Substitutions in a nanobody against RidA

The target was the enamine deaminase RidA from Rhodospirillales.

Target sequence: MTIHNPDSIAAPVGAYVHGLETAPGARILHVSGQIGMAKDGTIPAGTKAQSELVWQNIAEILASAGMEISDIVKMTAYLLGPEDLADYGAARTAALAGHKPTSTLIFVAGLVKPELRVEVEVVAAKA

Starting nanobody, numbered sequentially: QVQLVESGGGLVQAGGSLRLSCAASGRSLSRYNVGWFRQAPGKERDIVAAIIVGIGKTYYADSVKGRFTISRDNAKNTVYLQMNSLKPEDTAVYYCNAGDSEGLGVPGDSSWGQGTQVTVSS

Here is the predicted structure of the unmutated complex.
Amino acid sequence: MTIHNPDSIAAPVGAYVHGLETAPGARILHVSGQIGMAKDGTIPAGTKAQSELVWQNIAEILASAGMEISDIVKMTAYLLGPEDLADYGAARTAALAGHKPTSTLIFVAGLVKPELRVEVEVVAAKA
Amino acid sequence: QVQLVESGGGLVQAGGSLRLSCAASGRSLSRYNVGWFRQAPGKERDIVAAIIVGIGKTYYADSVKGRFTISRDNAKNTVYLQMNSLKPEDTAVYYCNAGDSEGLGVPGDSSWGQGTQVTVSS
Repeated sequence: MTIHNPDSIAAPVGAYVHGLETAPGARILHVSGQIGMAKDGTIPAGTKAQSELVWQNIAEILASAGMEISDIVKMTAYLLGPEDLADYGAARTAALAGHKPTSTLIFVAGLVKPELRVEVEVVAAKA
Repeated sequence: QVQLVESGGGLVQAGGSLRLSCAASGRSLSRYNVGWFRQAPGKERDIVAAIIVGIGKTYYADSVKGRFTISRDNAKNTVYLQMNSLKPEDTAVYYCNAGDSEGLGVPGDSSWGQGTQVTVSS
């Protein structure tokens, strides 16, 4: 993957890059938005536990395709508000383990269930 | 890297007011989420208020809503916490934190100040 952070715009200030170009012929995996739901369908209370499950679910989906977290090209995170940033950010940092994807974070009016506080979708690519 | 210095703490009687300042150098705070956190003795550091990069959406913990106001002055590269109607329960060390667009208050990852003590006497 080739990083594109042009000097003509403000530099990234966090754990992301402005652009990530995939190699020609790379396999592409589109991952549906993951919520903090365990295999048995339970959703734990709070942003910390939900974020940890989101990343566990993403890691399992990547592994099923023979991919890993470092293959993530794009992520989009949906949170309810600023109160979620600390717990979400800690889980994101731990899960990415120094990998810097392209990244969007949005505060939304709600997720499909009232107890949900976080949802993350990713795109991964592997040559 | 952003460097933060908190100031404005002190001793105040219940019902009084203080204004905390979080002055930054090295980077513009306009590029960061900024939060105020507090830590009372024997407790974990808890979020009090936050102001989000961009249009400045704010958050307040339930215990401080209506009493505390967070604001940003980009020209002075400073974030403020106006604390009104102070209660003994507000006694803590107050910290500011600058997090990237993807987080705030992340342990060991984001920029913290050294803290400023607020003591509210009855």

All structures and binding outcomes here were predicted by computer, not measured.

The first trial made E102L in CDR3, where the glutamate formed a salt bridge with target R92 and a hydrogen bond to target S103. After E102L, the binder was predicted to hold the target more loosely than the baseline (the best design so far) did. The variant could not be placed reliably, probably because leucine can make neither polar interaction.

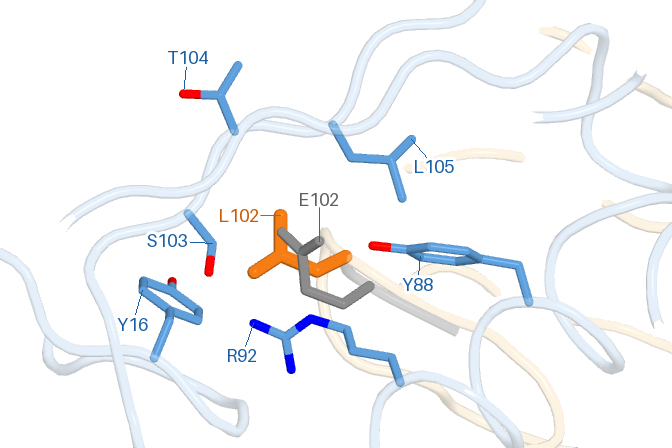
E102L near target R92 and S103, with the old side chain gray, the new one orange and target residues blue. Dashes in these pictures mark polar contacts in a single prediction; the discussion ignores those that don't recur across predictions.

Trial 2 combined S101K and P107E in CDR3. The serine grazed target Y16 and L105, and the proline grazed target A90. The variant's predicted affinity increased, and it became the baseline. K101 lay against target Y16, S103 and L105 and hydrogen-bonded to the S103 backbone, while E107 only brushed target T93. Lysine's reach may have helped, though neither substitution was tested alone.

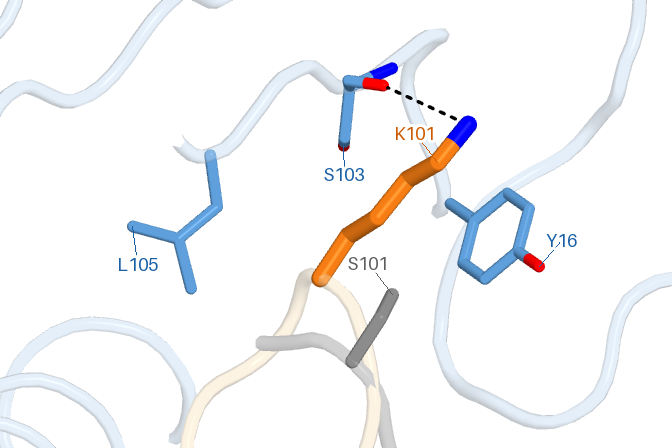
S101K beside target Y16, S103 and L105.

Trial 3 made N33V in CDR1, where the asparagine rested on target L85. The model rated this an affinity-enhancing change, and it was carried forward. Valine kept L85 and added target F107, suggesting that these hydrophobic strand and helix residues preferred a nonpolar partner to an amide.

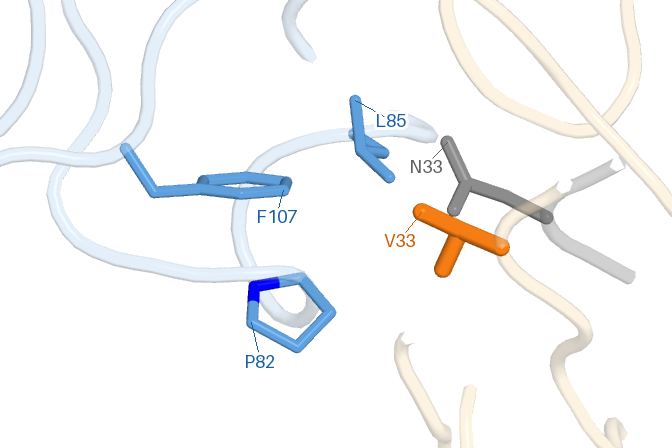
N33V with target P82, L85 and F107.

Trial 4 paired Y59L in CDR2 with V106L in CDR3. The tyrosine contacted target E83, and the valine target G89. Incorporating both was predicted to reduce affinity sharply. L59 touched target P82 and E83, L106 stayed on G89, and binder E102 lost contact with target A15. These small shifts did not explain the drop.

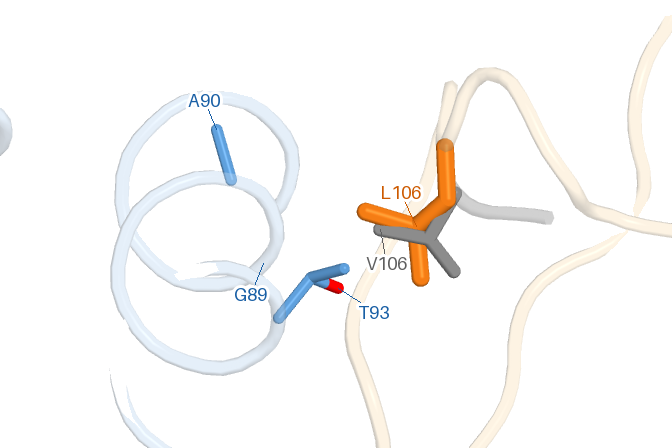
V106L near target G89, A90 and T93.

Trial 5 made K101L and E102Q. The lysine lay against target Y16 and S103, bonding to the latter's backbone, while the glutamate now touched target G14 and A15 and bonded to the A15 backbone. The pair left the predicted hold much looser, with no dependable binding pose. Losing either charge could have been responsible.

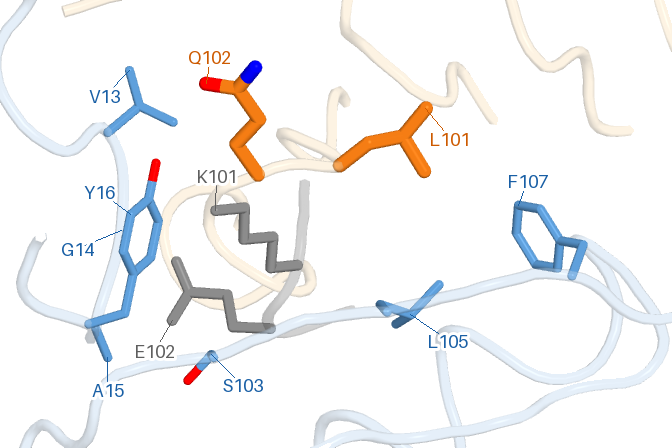
K101L and E102Q overlaid on the baseline pose, near target G14, A15, Y16 and S103.

Trial 6 combined D100F and L104G in CDR3. The aspartate touched target V13 and hydrogen-bonded to target Y16; the leucine rested on target L85 and A86, with a backbone hydrogen bond to L85. After these substitutions, the modelled grip was far weaker, and the binder's position was uncertain. Phenylalanine could not replace the aspartate's hydrogen bond, and glycine removed a hydrophobic side chain, so either may have hurt.

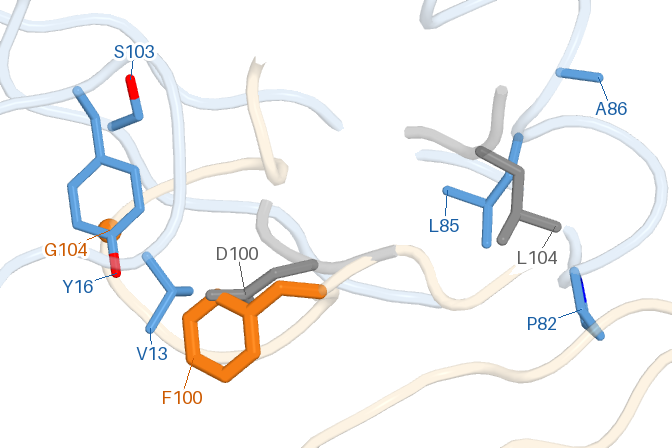
D100F and L104G overlaid on the baseline pose, near target V13, Y16, L85 and A86.

Trial 7 made Y32L in CDR1 and D100E. The tyrosine only skimmed target V13, while the aspartate touched V13 and bonded to target Y16. The variant's computed affinity rose greatly, making it the new baseline. L32 settled against V13, and E100 retained the hydrogen bond while also packing against Y16. Elsewhere, binder R27 bonded to the target A11 backbone, and binder I47 and K57 met target A86 and P82, respectively. A snugger fit along the V13 loop was a plausible cause, with the credit unresolved between the substitutions.

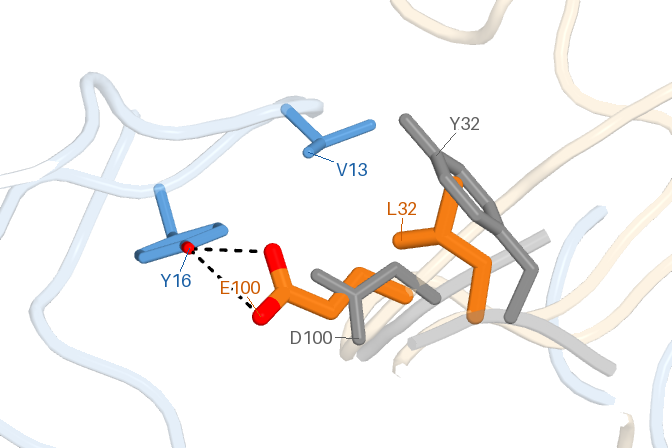
Y32L and D100E beside target V13 and Y16.

Trial 8 paired G103R and D109N in CDR3. The glycine lightly touched target L85, Y88, G89 and L105; the aspartate contacted target A15 and formed a salt bridge with target K100. In the model this was a strongly affinity-reducing change, leaving no credible pose. Arginine may have crowded a tight space, and asparagine lacked the charge for the salt bridge.

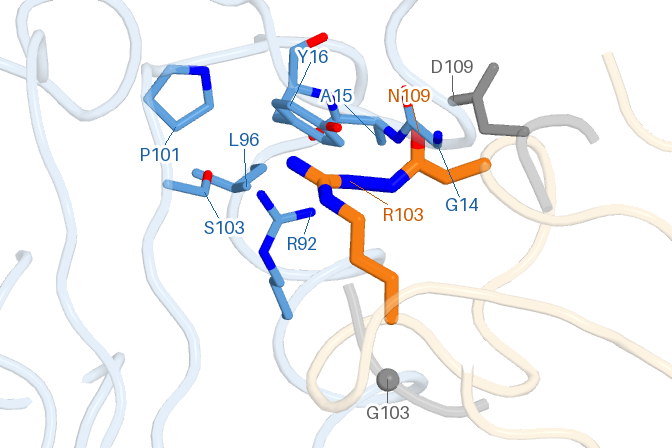
G103R and D109N overlaid on the baseline pose, near target A15, Y16 and R92.

Trial 9 made V106S, where the valine now sat against target G89 and T93. Incorporating serine was expected to leave affinity about the same, so the baseline stayed. S106 hydrogen-bonded to T93, which may have offset the lost packing.

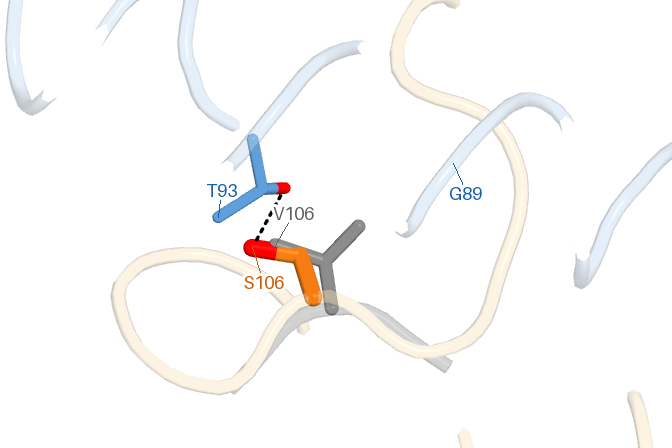
V106S beside target G89 and T93.

Trial 10 combined K57Q in CDR2 with G103L. The lysine leaned on target P82, and the glycine lay close to target L85, Y88, G89 and L105. The pair left the computed hold far looser, and no reliable complex emerged. Crowding at binder position 103 would fit both this trial and trial 8, although each included another substitution.

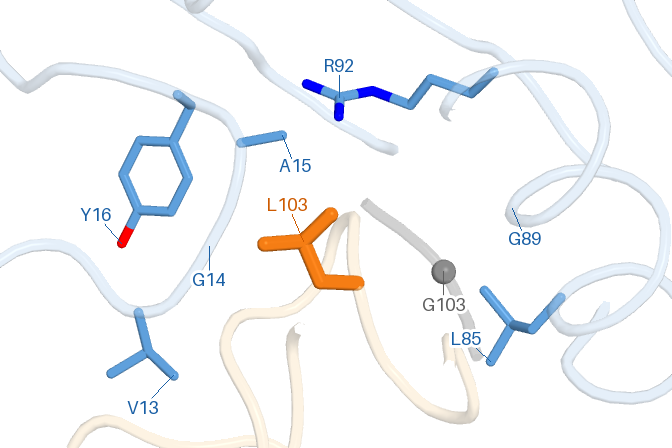
G103L near target Y16, L85, G89 and R92.

Trial 11 made I55F in CDR2, where the isoleucine had no lasting target contact. After I55F, the binder was predicted to hold on about as tightly as the baseline, which was retained. Phenylalanine found no steady partner either, suggesting a position outside the interface.

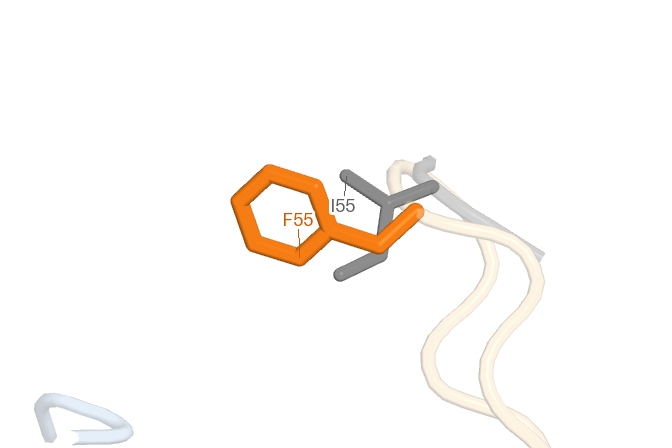
I55F, with no target residue close enough to be drawn.

Trial 12 paired Y59F with K101A. The tyrosine rested on target P82 and E83, and the lysine on target Y16 and S103. The variant's predicted affinity fell steeply, and its pose was unresolved. Alanine was probably too short to fill the lysine's place, but this trial alone could not separate the substitutions.

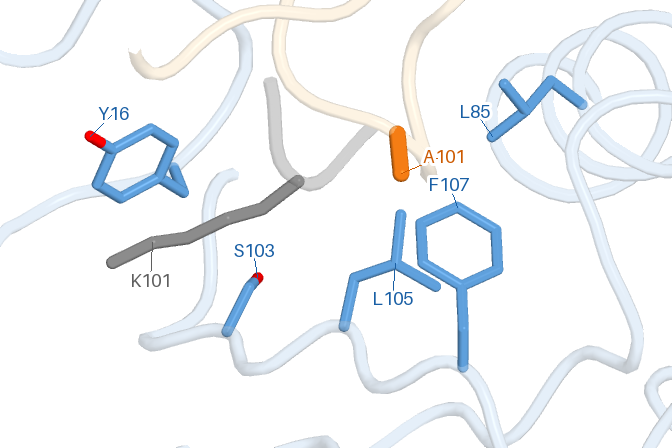
K101A overlaid on the baseline pose, near target Y16, S103 and L105.

Trial 13 made L104F, where the leucine packed against target L85 and shared a backbone hydrogen bond with it. For the modelled complex, this was a strongly affinity-reducing change. F104 still touched L85, but the backbone bond vanished, as did the links from binder R27, I47 and K57 to target A11, A86 and P82. The larger ring may have pushed the binder out of position.

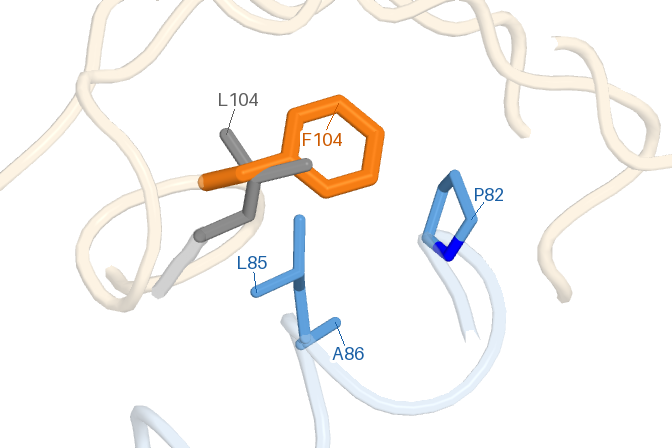
L104F with target P82, L85 and A86.

Trial 14 made Y59F alone, at the tyrosine contacting target P82 and E83. Incorporating it was predicted to make little difference to affinity, and it was not adopted. Phenylalanine preserved both contacts, so the hydroxyl appeared dispensable. This pointed to K101A as the cause of the loss in trial 12.

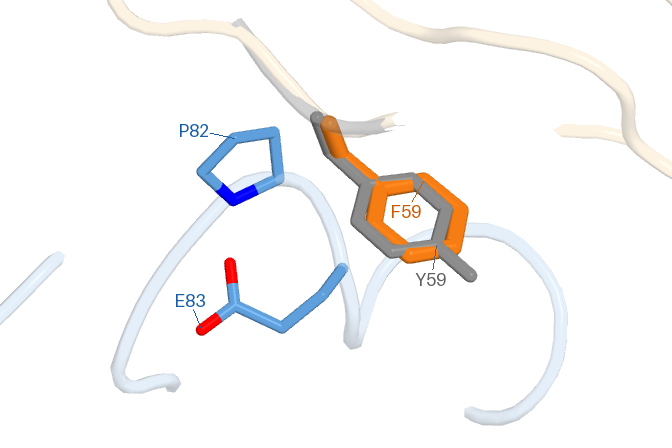
Y59F beside target P82 and E83.

Trial 15 made D109Y, replacing the aspartate that touched target A15 and paired with target K100. D109Y left the predicted hold much looser. Tyrosine reached target G14 but made no salt bridge, and binder R27 and L32 lost their links to target A11 and V13. Together with trial 8, this suggested that the negative charge mattered.

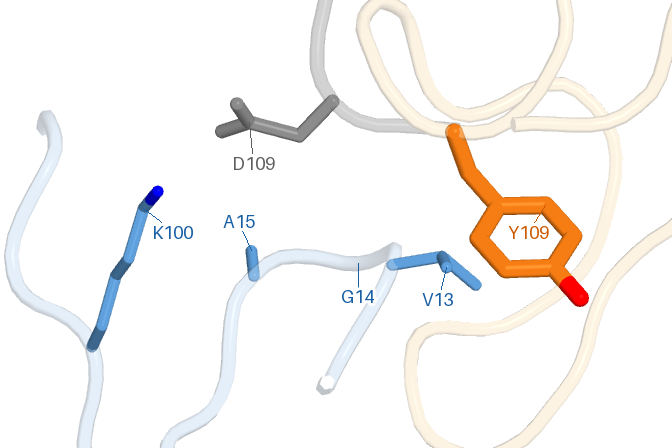
D109Y near target G14, A15 and K100.

Trial 16 made K101I, at the lysine lying against target Y16 and S103. After K101I, the binder was expected to hold on far more loosely, and it could not be positioned with confidence. As with the leucine and alanine variants, a shorter, nonpolar side chain seemed unable to replace lysine's reach or charged tip.

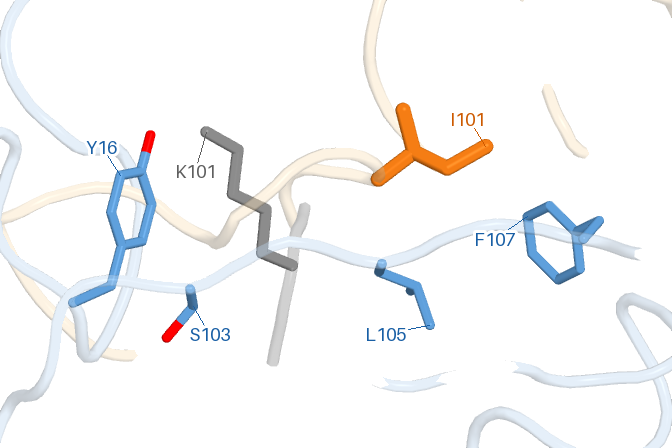
K101I overlaid on the baseline pose, near target Y16, S103 and L105.

Trial 17 made R31L in CDR1, where the arginine no longer touched the target consistently. The variant's predicted affinity increased, and it became the baseline. L31 had no steady contact either, but binder E100 gained a hydrogen bond to the target V13 backbone. Any benefit was probably indirect.

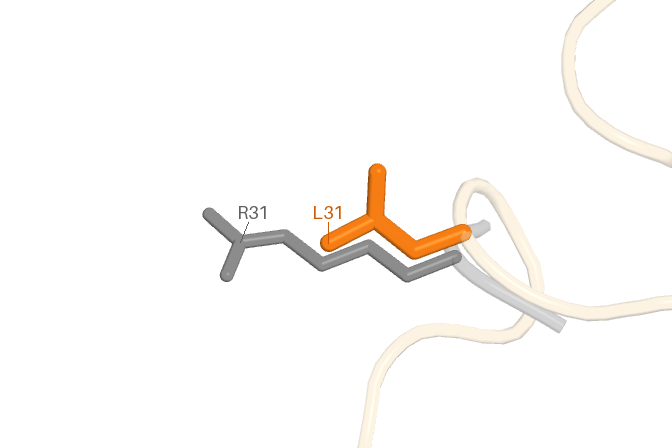
R31L, with no target residue near enough to be shown.

This design was the overall best, carrying R31L, Y32L, N33V, D100E, S101K and P107E. It had a confidently modelled interface and far better predicted binding than the start.

Final sequence: QVQLVESGGGLVQAGGSLRLSCAASGRSLSLLVVGWFRQAPGKERDIVAAIIVGIGKTYYADSVKGRFTISRDNAKNTVYLQMNSLKPEDTAVYYCNAGEKEGLGVEGDSSWGQGTQVTVSS

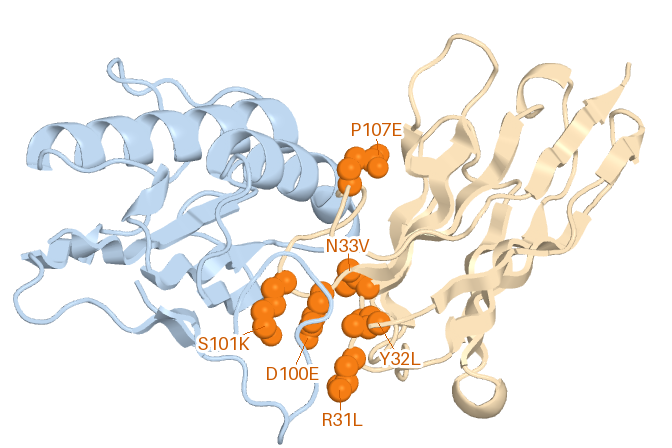
The final complex, with the target pale blue, the binder pale orange and side chains that differ from the start as orange spheres.

The predictions favor a binder that spans the target's V13 to Y16 loop and the surface around P82, L85 and F107, with CDR3 carrying much of the interface. On the loop side, they favor binder leucine 32 against V13, glutamate 100 bonding to V13 and Y16, and lysine 101 reaching Y16 and S103. They also favor acidic side chains at binder 102, near target G14 and R92, and binder 109, opposite target K100. On the hydrophobic side, they favor binder valine 33 against L85 and F107, and leucine 104 with its backbone bonded to L85. Leucine is preferred to arginine at binder 31, while 59 accepts tyrosine or phenylalanine and 106 accepts valine or serine.

The modelled outcomes argue against nonpolar replacements at binder 101 and 102, an aromatic ring at 104, loss of the acid at 109 and, less certainly, bulk in place of glycine 103.